# Side-chain substitutions in a minibinder against a Burkholderiaceae antitoxin domain

The binder covers a surface of helices, loops and a short stretch of strand, where aromatic side chains lie among charged ones. This surface belongs to an antitoxin Xre/MbcA/ParS-like toxin-binding domain-containing protein from Burkholderiaceae. All structures here are modelled, and every verdict on binding is a prediction drawn from them, not a measurement.

Target sequence: MNSADKSSAQSNGASAFDAALDFRERLLANSWPDESELLELLKRSDGADAQFDLALMRSNRVLLGVWSATRGRFLYPDFQLNDDGQFVPEVTVLLRILSADADDAGWRRAFWLYSPHALLDGRAPSSIFALDPMKVLEVATAEFNVSSDEGW

Starting 76-residue minibinder: SKKEFFKEFLKIFNKYFYKLFGNGDLTEEDMENWVKELKDLYLKYSKLNPSVPEEFKNLLLNNSELFKAIYKEVQK

This is the structural model for those sequences.
């Protein structure tokens, strides 16, 4: 059991480190599908004849995967699928806004997607993306403004 | 410029964020260096472009508890 001092707030100089570890633990607690699980979900949604090359989709920035070092495989954050198990169409637009530069393991983008955001009233983008994708795109554009089409 | 600031910010962010998740090996020293590199970037661009302090604040405070904690450390 932690002391009352720890329960009273971030009281020491290690608060950024503690926040980083807490965020990691929260994300690792998610049950995101691996490749075989995602392929099964997509086949169920799009029919038995559908074929997906997940590695190619990751490299083309139309699918976000995060590398799990402990499992030795990619996991696929669930914000990309709606309740019917279908690919949310706006994922491609979002992933182009959320620069993939030096993020082959995917965790920088997952961090943004699964972190509470002030412009979303404390909700994480992932929690509202399927219901209001245009709002998430708006916030991402205002924050990252890194599309090559914008000329930054 | 703002574009150069953002590119440098992402390089620093990705360098340390990869340690947090890619190999899982972020240390307290890494966190101190992360804060130091961001503080150095802030000071560099504050001299070059007065709008950068506000951009930096917006990037950190409007994201997450991690970024808020980083901003607090940079301001010390």
């Amino acid at each position: 059991m932690n002391s009352a001092d720890k329960s009273s707030a971030q009281s020491n100089g290690a608060s950024a480190f503690d926040a980083a570890l807490d965020f990691r633990e929260r994300l690792l607690a998610n049950s995101w599908p691996d490749e075989s699980e995602l392929l099964e979900l997509l086949k169920r949604s799009d029919g038995a004849d559908a074929q997906f090359d997940l590695a190619l989709m990751r490299s083309n920035r139309v699918l976000l995967g995060v590398w799990s070092a402990t499992r030795g495989r990619f996991l696929y954050p669930d914000f990309q699928l709606n309740d019917d198990g279908q690919f949310v169409p706006e994922v491609t637009v979002l992933l182009r806004i959320l620069s993939a530069d030096a993020d082959d393991a995917g965790w920088r983008r997952a961090f943004w997607l699964y972190s509470p955001h002030a412009l979303l009233d404390g909700r994480a983008p992932s929690s509202i993306f399927a219901l209001d994708p245009m709002k998430v795109l708006e916030v991402a554009t205002a924050e990252f403004n890194v599309s090559s089409d914008e000329g930054w | 410029s703002k574009k150069e600031f953002f590119k440098e910010f992402l390089k620093i962010f990705n360098k340390y964020f990869y340690k947090l998740f890619g190999n899982g090996d972020l240390t307290e020293e890494d966190m101190e260096n992360w804060v130091k590199e961001l503080k150095d970037l802030y000071l560099k661009y504050s001299k070059l472009n007065p709008s950068v302090p506000e951009e930096f604040k917006n990037l950190l405070l409007n994201n997450s508890e991690l970024f808020k904690a980083i901003y607090k450390e940079v301001q010390k």

Each mutant is made from, and compared with, the best design so far, called the incumbent. Residues belong to the binder unless marked as the target's.

## N63→R

What happens when a loop asparagine becomes a long, positively charged arginine?

Result: The mutant is predicted to bind better and becomes the incumbent. The starting design cannot be placed reliably on the target. Now R63 lies against target H117, hydrogen-bonds to it and forms a salt bridge with target E143, plausibly anchoring the binder.

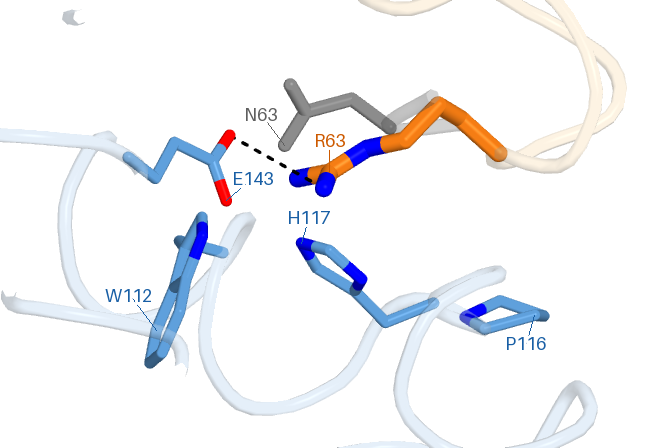
N63→R near target W112, P116, H117 and E143, with the old side chain gray, the new one orange and target residues blue. Dashes in these pictures mark polar contacts in a single prediction; only those that persist from model to model count as bonds in the text.

## S51→K

How does lysine compare with serine in helix 3?

Result: It is predicted to bind better, and K51 is kept. Serine has no consistent partner, whereas lysine reaches target W152, as F5, N49 and V52 now do. K3 leaves target D149. Lysine's long chain probably suits the broad tryptophan ring.

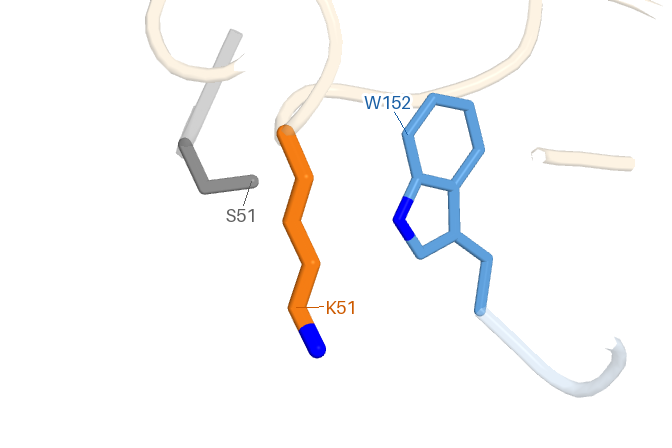
S51→K beside target W152.

## F17→L

What follows when leucine replaces an aromatic ring in helix 1?

Result: This mutant is predicted to bind far better and takes over. Both side chains rest on target R108 and F111, so the gain may come from how their neighbours settle. L10 meets target D101, N14 switches its hydrogen bond from target R108 to D101, and R63 bonds to the backbone of target P116.

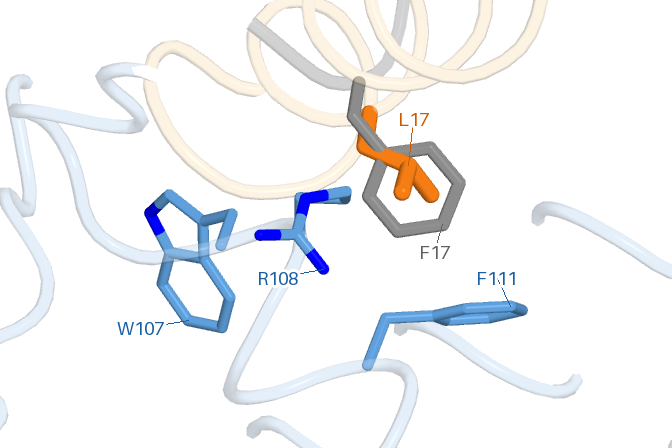
F17→L with target W107, R108 and F111.

## N49→S

Does it matter if this loop asparagine shortens to serine?

Result: Predicted binding is about the same, so the incumbent stays. Either residue touches target W152, and a renewed contact between K51 and that ring brings no clear benefit.

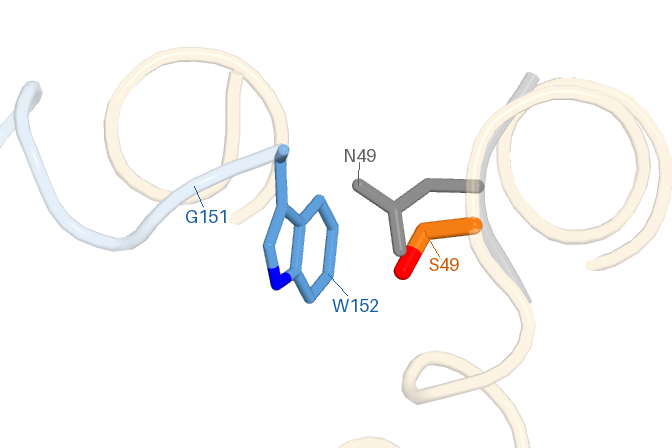
N49→S near target G151 and W152.

## R63→S

How does a small hydroxyl side chain fare in place of the loop arginine?

Result: The mutant is predicted to bind worse, and R63 remains. Serine only grazes target S115 and P116, giving up arginine's salt bridge, backbone hydrogen bond and contact with target H117. Since asparagine also trails arginine, reach and charge both seem useful here.

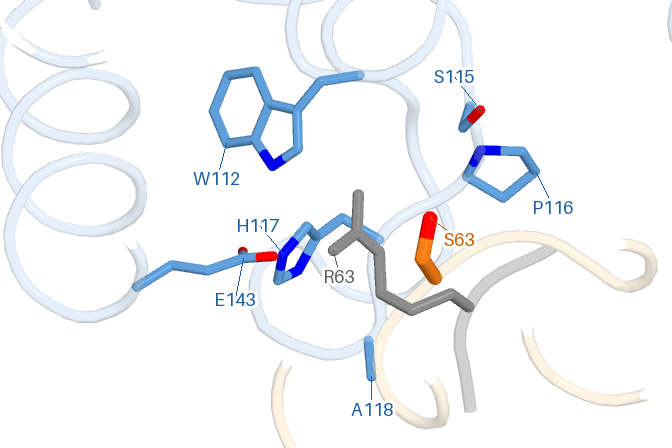
R63→S among target W112, S115, P116, H117, A118 and E143.

## E28→V

What does exchanging glutamate for valine do in helix 2?

Result: With valine the design is predicted to bind worse, so E28 stays. Both residues touch target F17, but L10 loses target D101 and F21 loses target F111. Valine is shorter and less suited to a helix, which may shift the binder's seating.

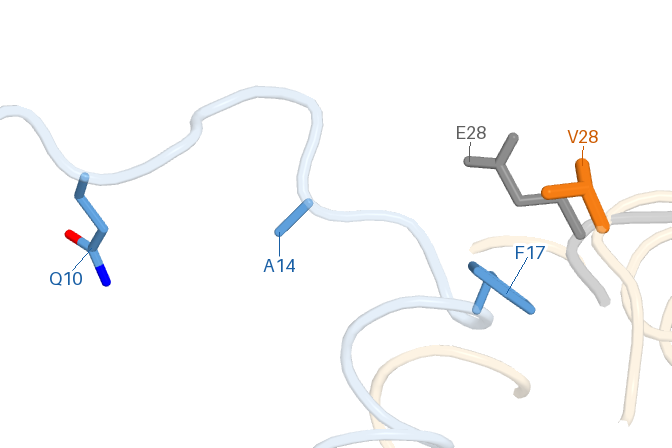
E28→V near target Q10, A14 and F17.

## K51→A

What is the effect of trimming this helix 3 lysine to alanine?

Result: The trimmed mutant is predicted to bind worse and is set aside. Neither residue holds a steady target contact in this comparison, so the cause may be indirect: F5 separates from target W152, while L10 and N14 let go of target D101.

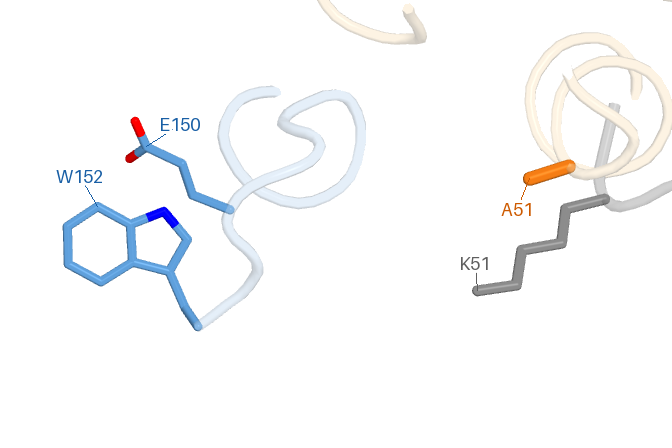
K51→A with target E150 and W152.

## F67→S

How does the design respond when a helix 4 phenylalanine becomes serine?

Result: It is predicted to bind better, and S67 is carried forward. The ring lies against target F111, which serine hardly reaches. F13 now meets that target residue as F21 leaves it, N14 moves from target D101 to R108, and R63 hydrogen-bonds to target H117. Removing bulk may let the other side chains fit more comfortably.

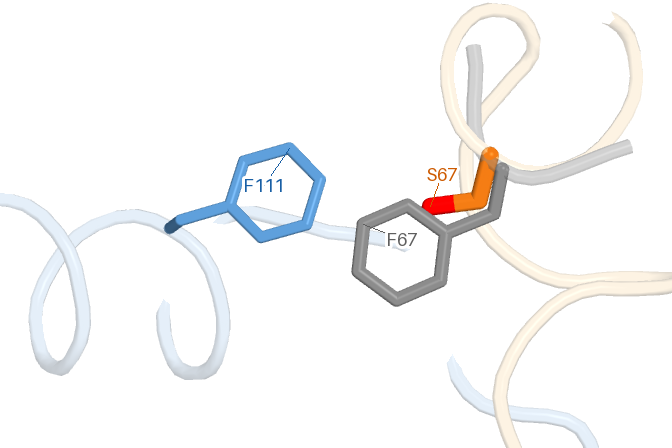
F67→S beside target F111.

## K2→L

What if leucine replaces lysine at the start of helix 1?

Result: This mutant is predicted to bind far worse, and K2 is retained. Lysine rests on target W152, while leucine finds no lasting partner. F5 and N49 also lose that tryptophan, and F6 loses target F144, suggesting that K2 helps organize the whole patch.

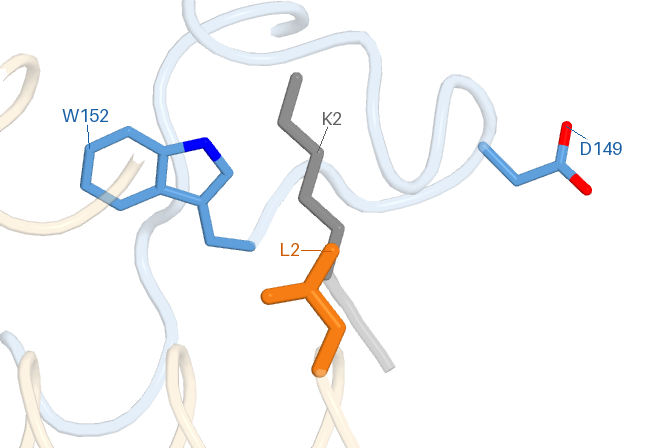
K2→L near target D149 and W152.

## N49→S with S67 present

How does serine at position 49 perform in the current incumbent?

Result: The mutant is again predicted to bind about as well, and N49 stays. Contact with target W152 survives, with nothing gained or lost elsewhere.

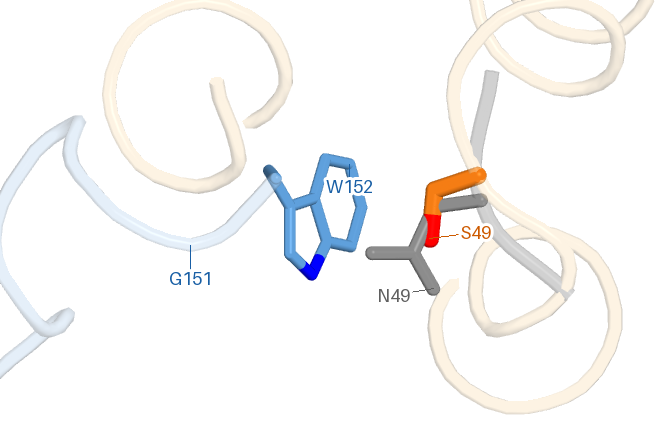
N49→S alongside target G151 and W152.

## F6→Y

What comes of adding a hydroxyl to this helix 1 ring?

Result: The tyrosine mutant is predicted to bind far worse and is dropped. F6 nestles against target E143, F144 and V146, but tyrosine merely brushes E143. L66 also loses target F111. The site may lack room or a suitable partner for the hydroxyl.

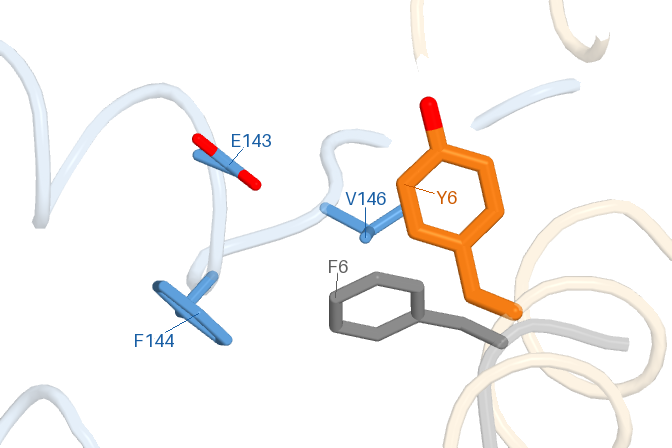
F6→Y with target E143, F144 and V146.

## N62→I

How does hydrophobic isoleucine compare with asparagine at this loop position?

Result: It is predicted to bind far worse, leaving the incumbent in place. Asparagine only skims target P116 and A118. Isoleucine presses on target H117, and neighbouring R63 loses its hydrogen bond to that histidine. The new contact may displace a more useful one, or the branched residue may strain the loop.

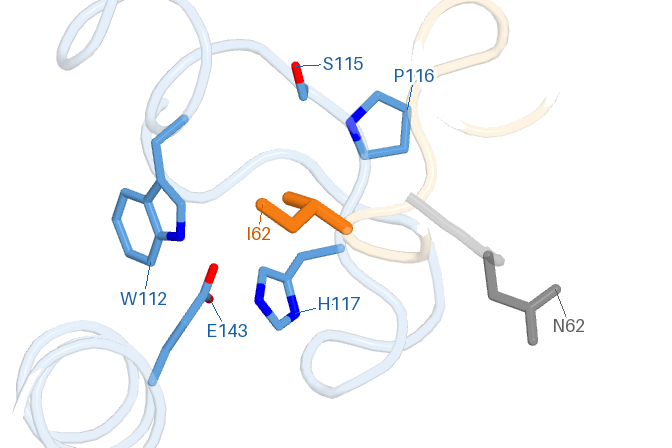
N62→I near target W112, S115, P116, H117 and E143, with the old binder laid onto the new pose.

## N49→H

What changes when position 49 carries a histidine ring?

Result: Predicted binding is essentially unchanged, and the substitution is not kept. Histidine touches target W152 as asparagine and serine do, so this loop position appears to tolerate polar side chains of different sizes.

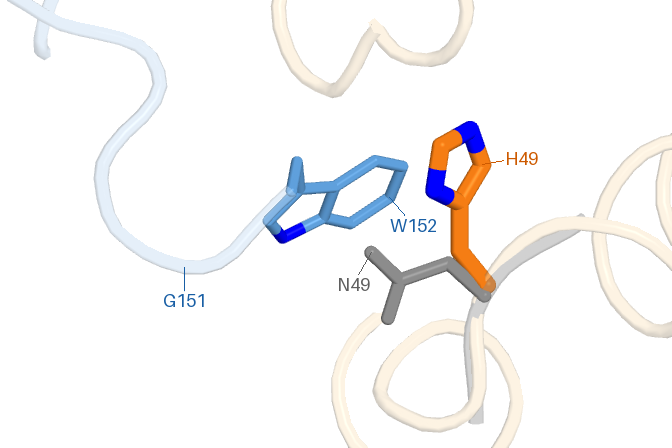
N49→H near target G151 and W152.

## S64→I

What happens when a loop serine grows into isoleucine?

Result: The design is predicted to bind far worse, so S64 remains. Serine sits against target F23, but the mutant has no dependable placement from which to read contacts. Crowding at a close-fitting loop is one possible explanation.

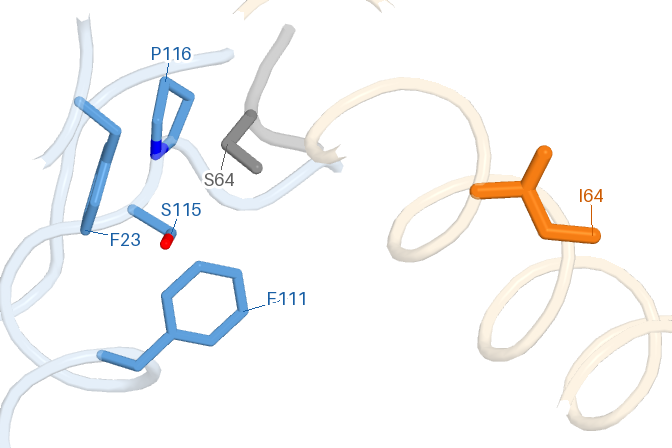
S64→I laid onto the earlier design's pose, near target F23, F111, S115 and P116.

## F6→L

How does leucine, hydrophobic but not aromatic, fare at position 6?

Result: The mutant is predicted to bind worse, and F6 stays. Leucine loses target F144 and only lightly touches target E143 and V146. New contacts from E73 to target N12 and G13 do not compensate. Taken with the tyrosine mutant, this suggests a site shaped for an unmodified phenyl ring.

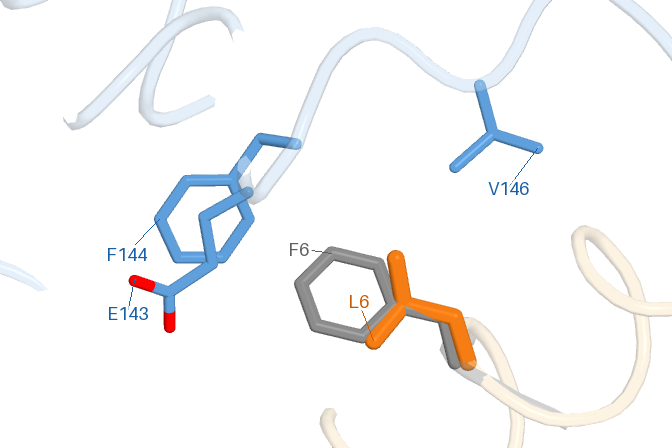
F6→L beside target E143, F144 and V146.

## K2→M

What does methionine, long and flexible but uncharged, do at position 2?

Result: This version is predicted to bind worse and is not adopted. Position 2, F5 and N49 all lose target W152, and F6 loses target V146. Because neither leucine nor methionine holds the tryptophan, lysine's charge probably matters, perhaps through attraction to the ring or to nearby acidic residues.

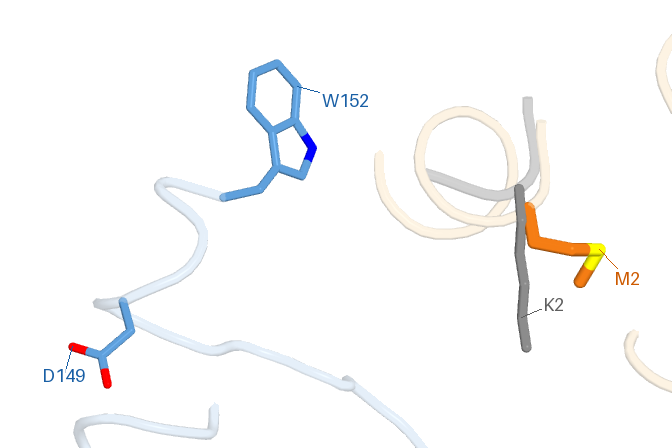
K2→M with target D149 and W152.

## N14→S

What follows from shortening this helix 1 asparagine to serine?

Result: The mutant is predicted to bind better and becomes the incumbent. Serine keeps the hydrogen bond to the backbone of target A102 and now also nestles against that residue. It hydrogen-bonds to target R108, which asparagine only touches in the previous incumbent. The compact hydroxyl seems to fit well between these partners.

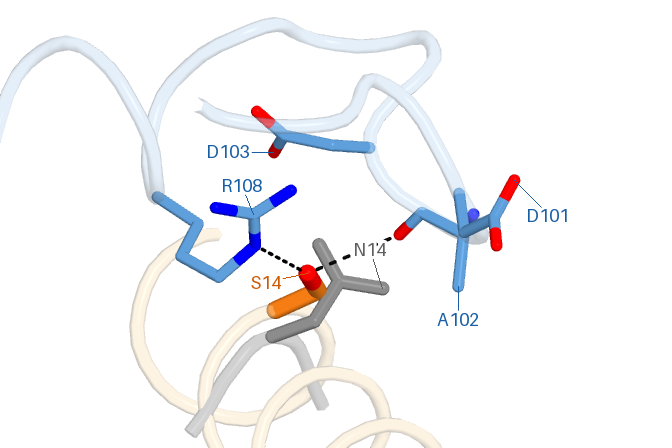
N14→S among target D101, A102, D103 and R108.

## N14→S/F17→L/S51→K/N63→R/F67→S

The best design of the series combines these five substitutions and is predicted to bind far better than the start, with a confidently modelled interface.

Final sequence: SKKEFFKEFLKIFSKYLYKLFGNGDLTEEDMENWVKELKDLYLKYSKLNPKVPEEFKNLLLNRSELSKAIYKEVQK

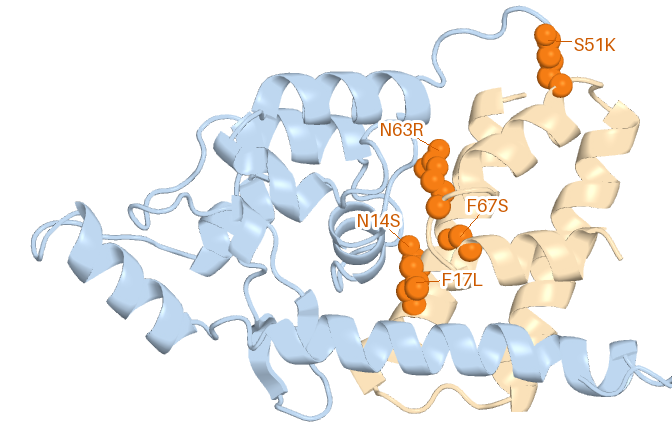
The whole final complex, with the target pale blue, the binder pale orange and side chains that differ from the start as orange spheres.

## What this target wants from a binder

The predictions favor a largely hydrophobic face on helix 1. Phenylalanine at position 6 covers target F144 and V146, and leucine at 17 meets target W107, R108 and F111. L10, F13, Y18 and F21 extend this face, although no mutant tests them. Within it, a small polar serine at 14 links target A102 and R108.

Around that face, the predictions favor lysines at 2 and 51 beside target W152, arginine at 63 for target H117 and E143, and glutamate over valine at 28. Position 49 accepts each polar residue tried.

They argue against hydrophobic replacements at 2, tyrosine or leucine at 6, short side chains at 51 and 63, isoleucine at 62 or 64, and phenylalanine at 17 or 67. Even on this aromatic-rich surface, modelled binding appears to depend more on fit and well-placed charge than on added hydrophobic bulk.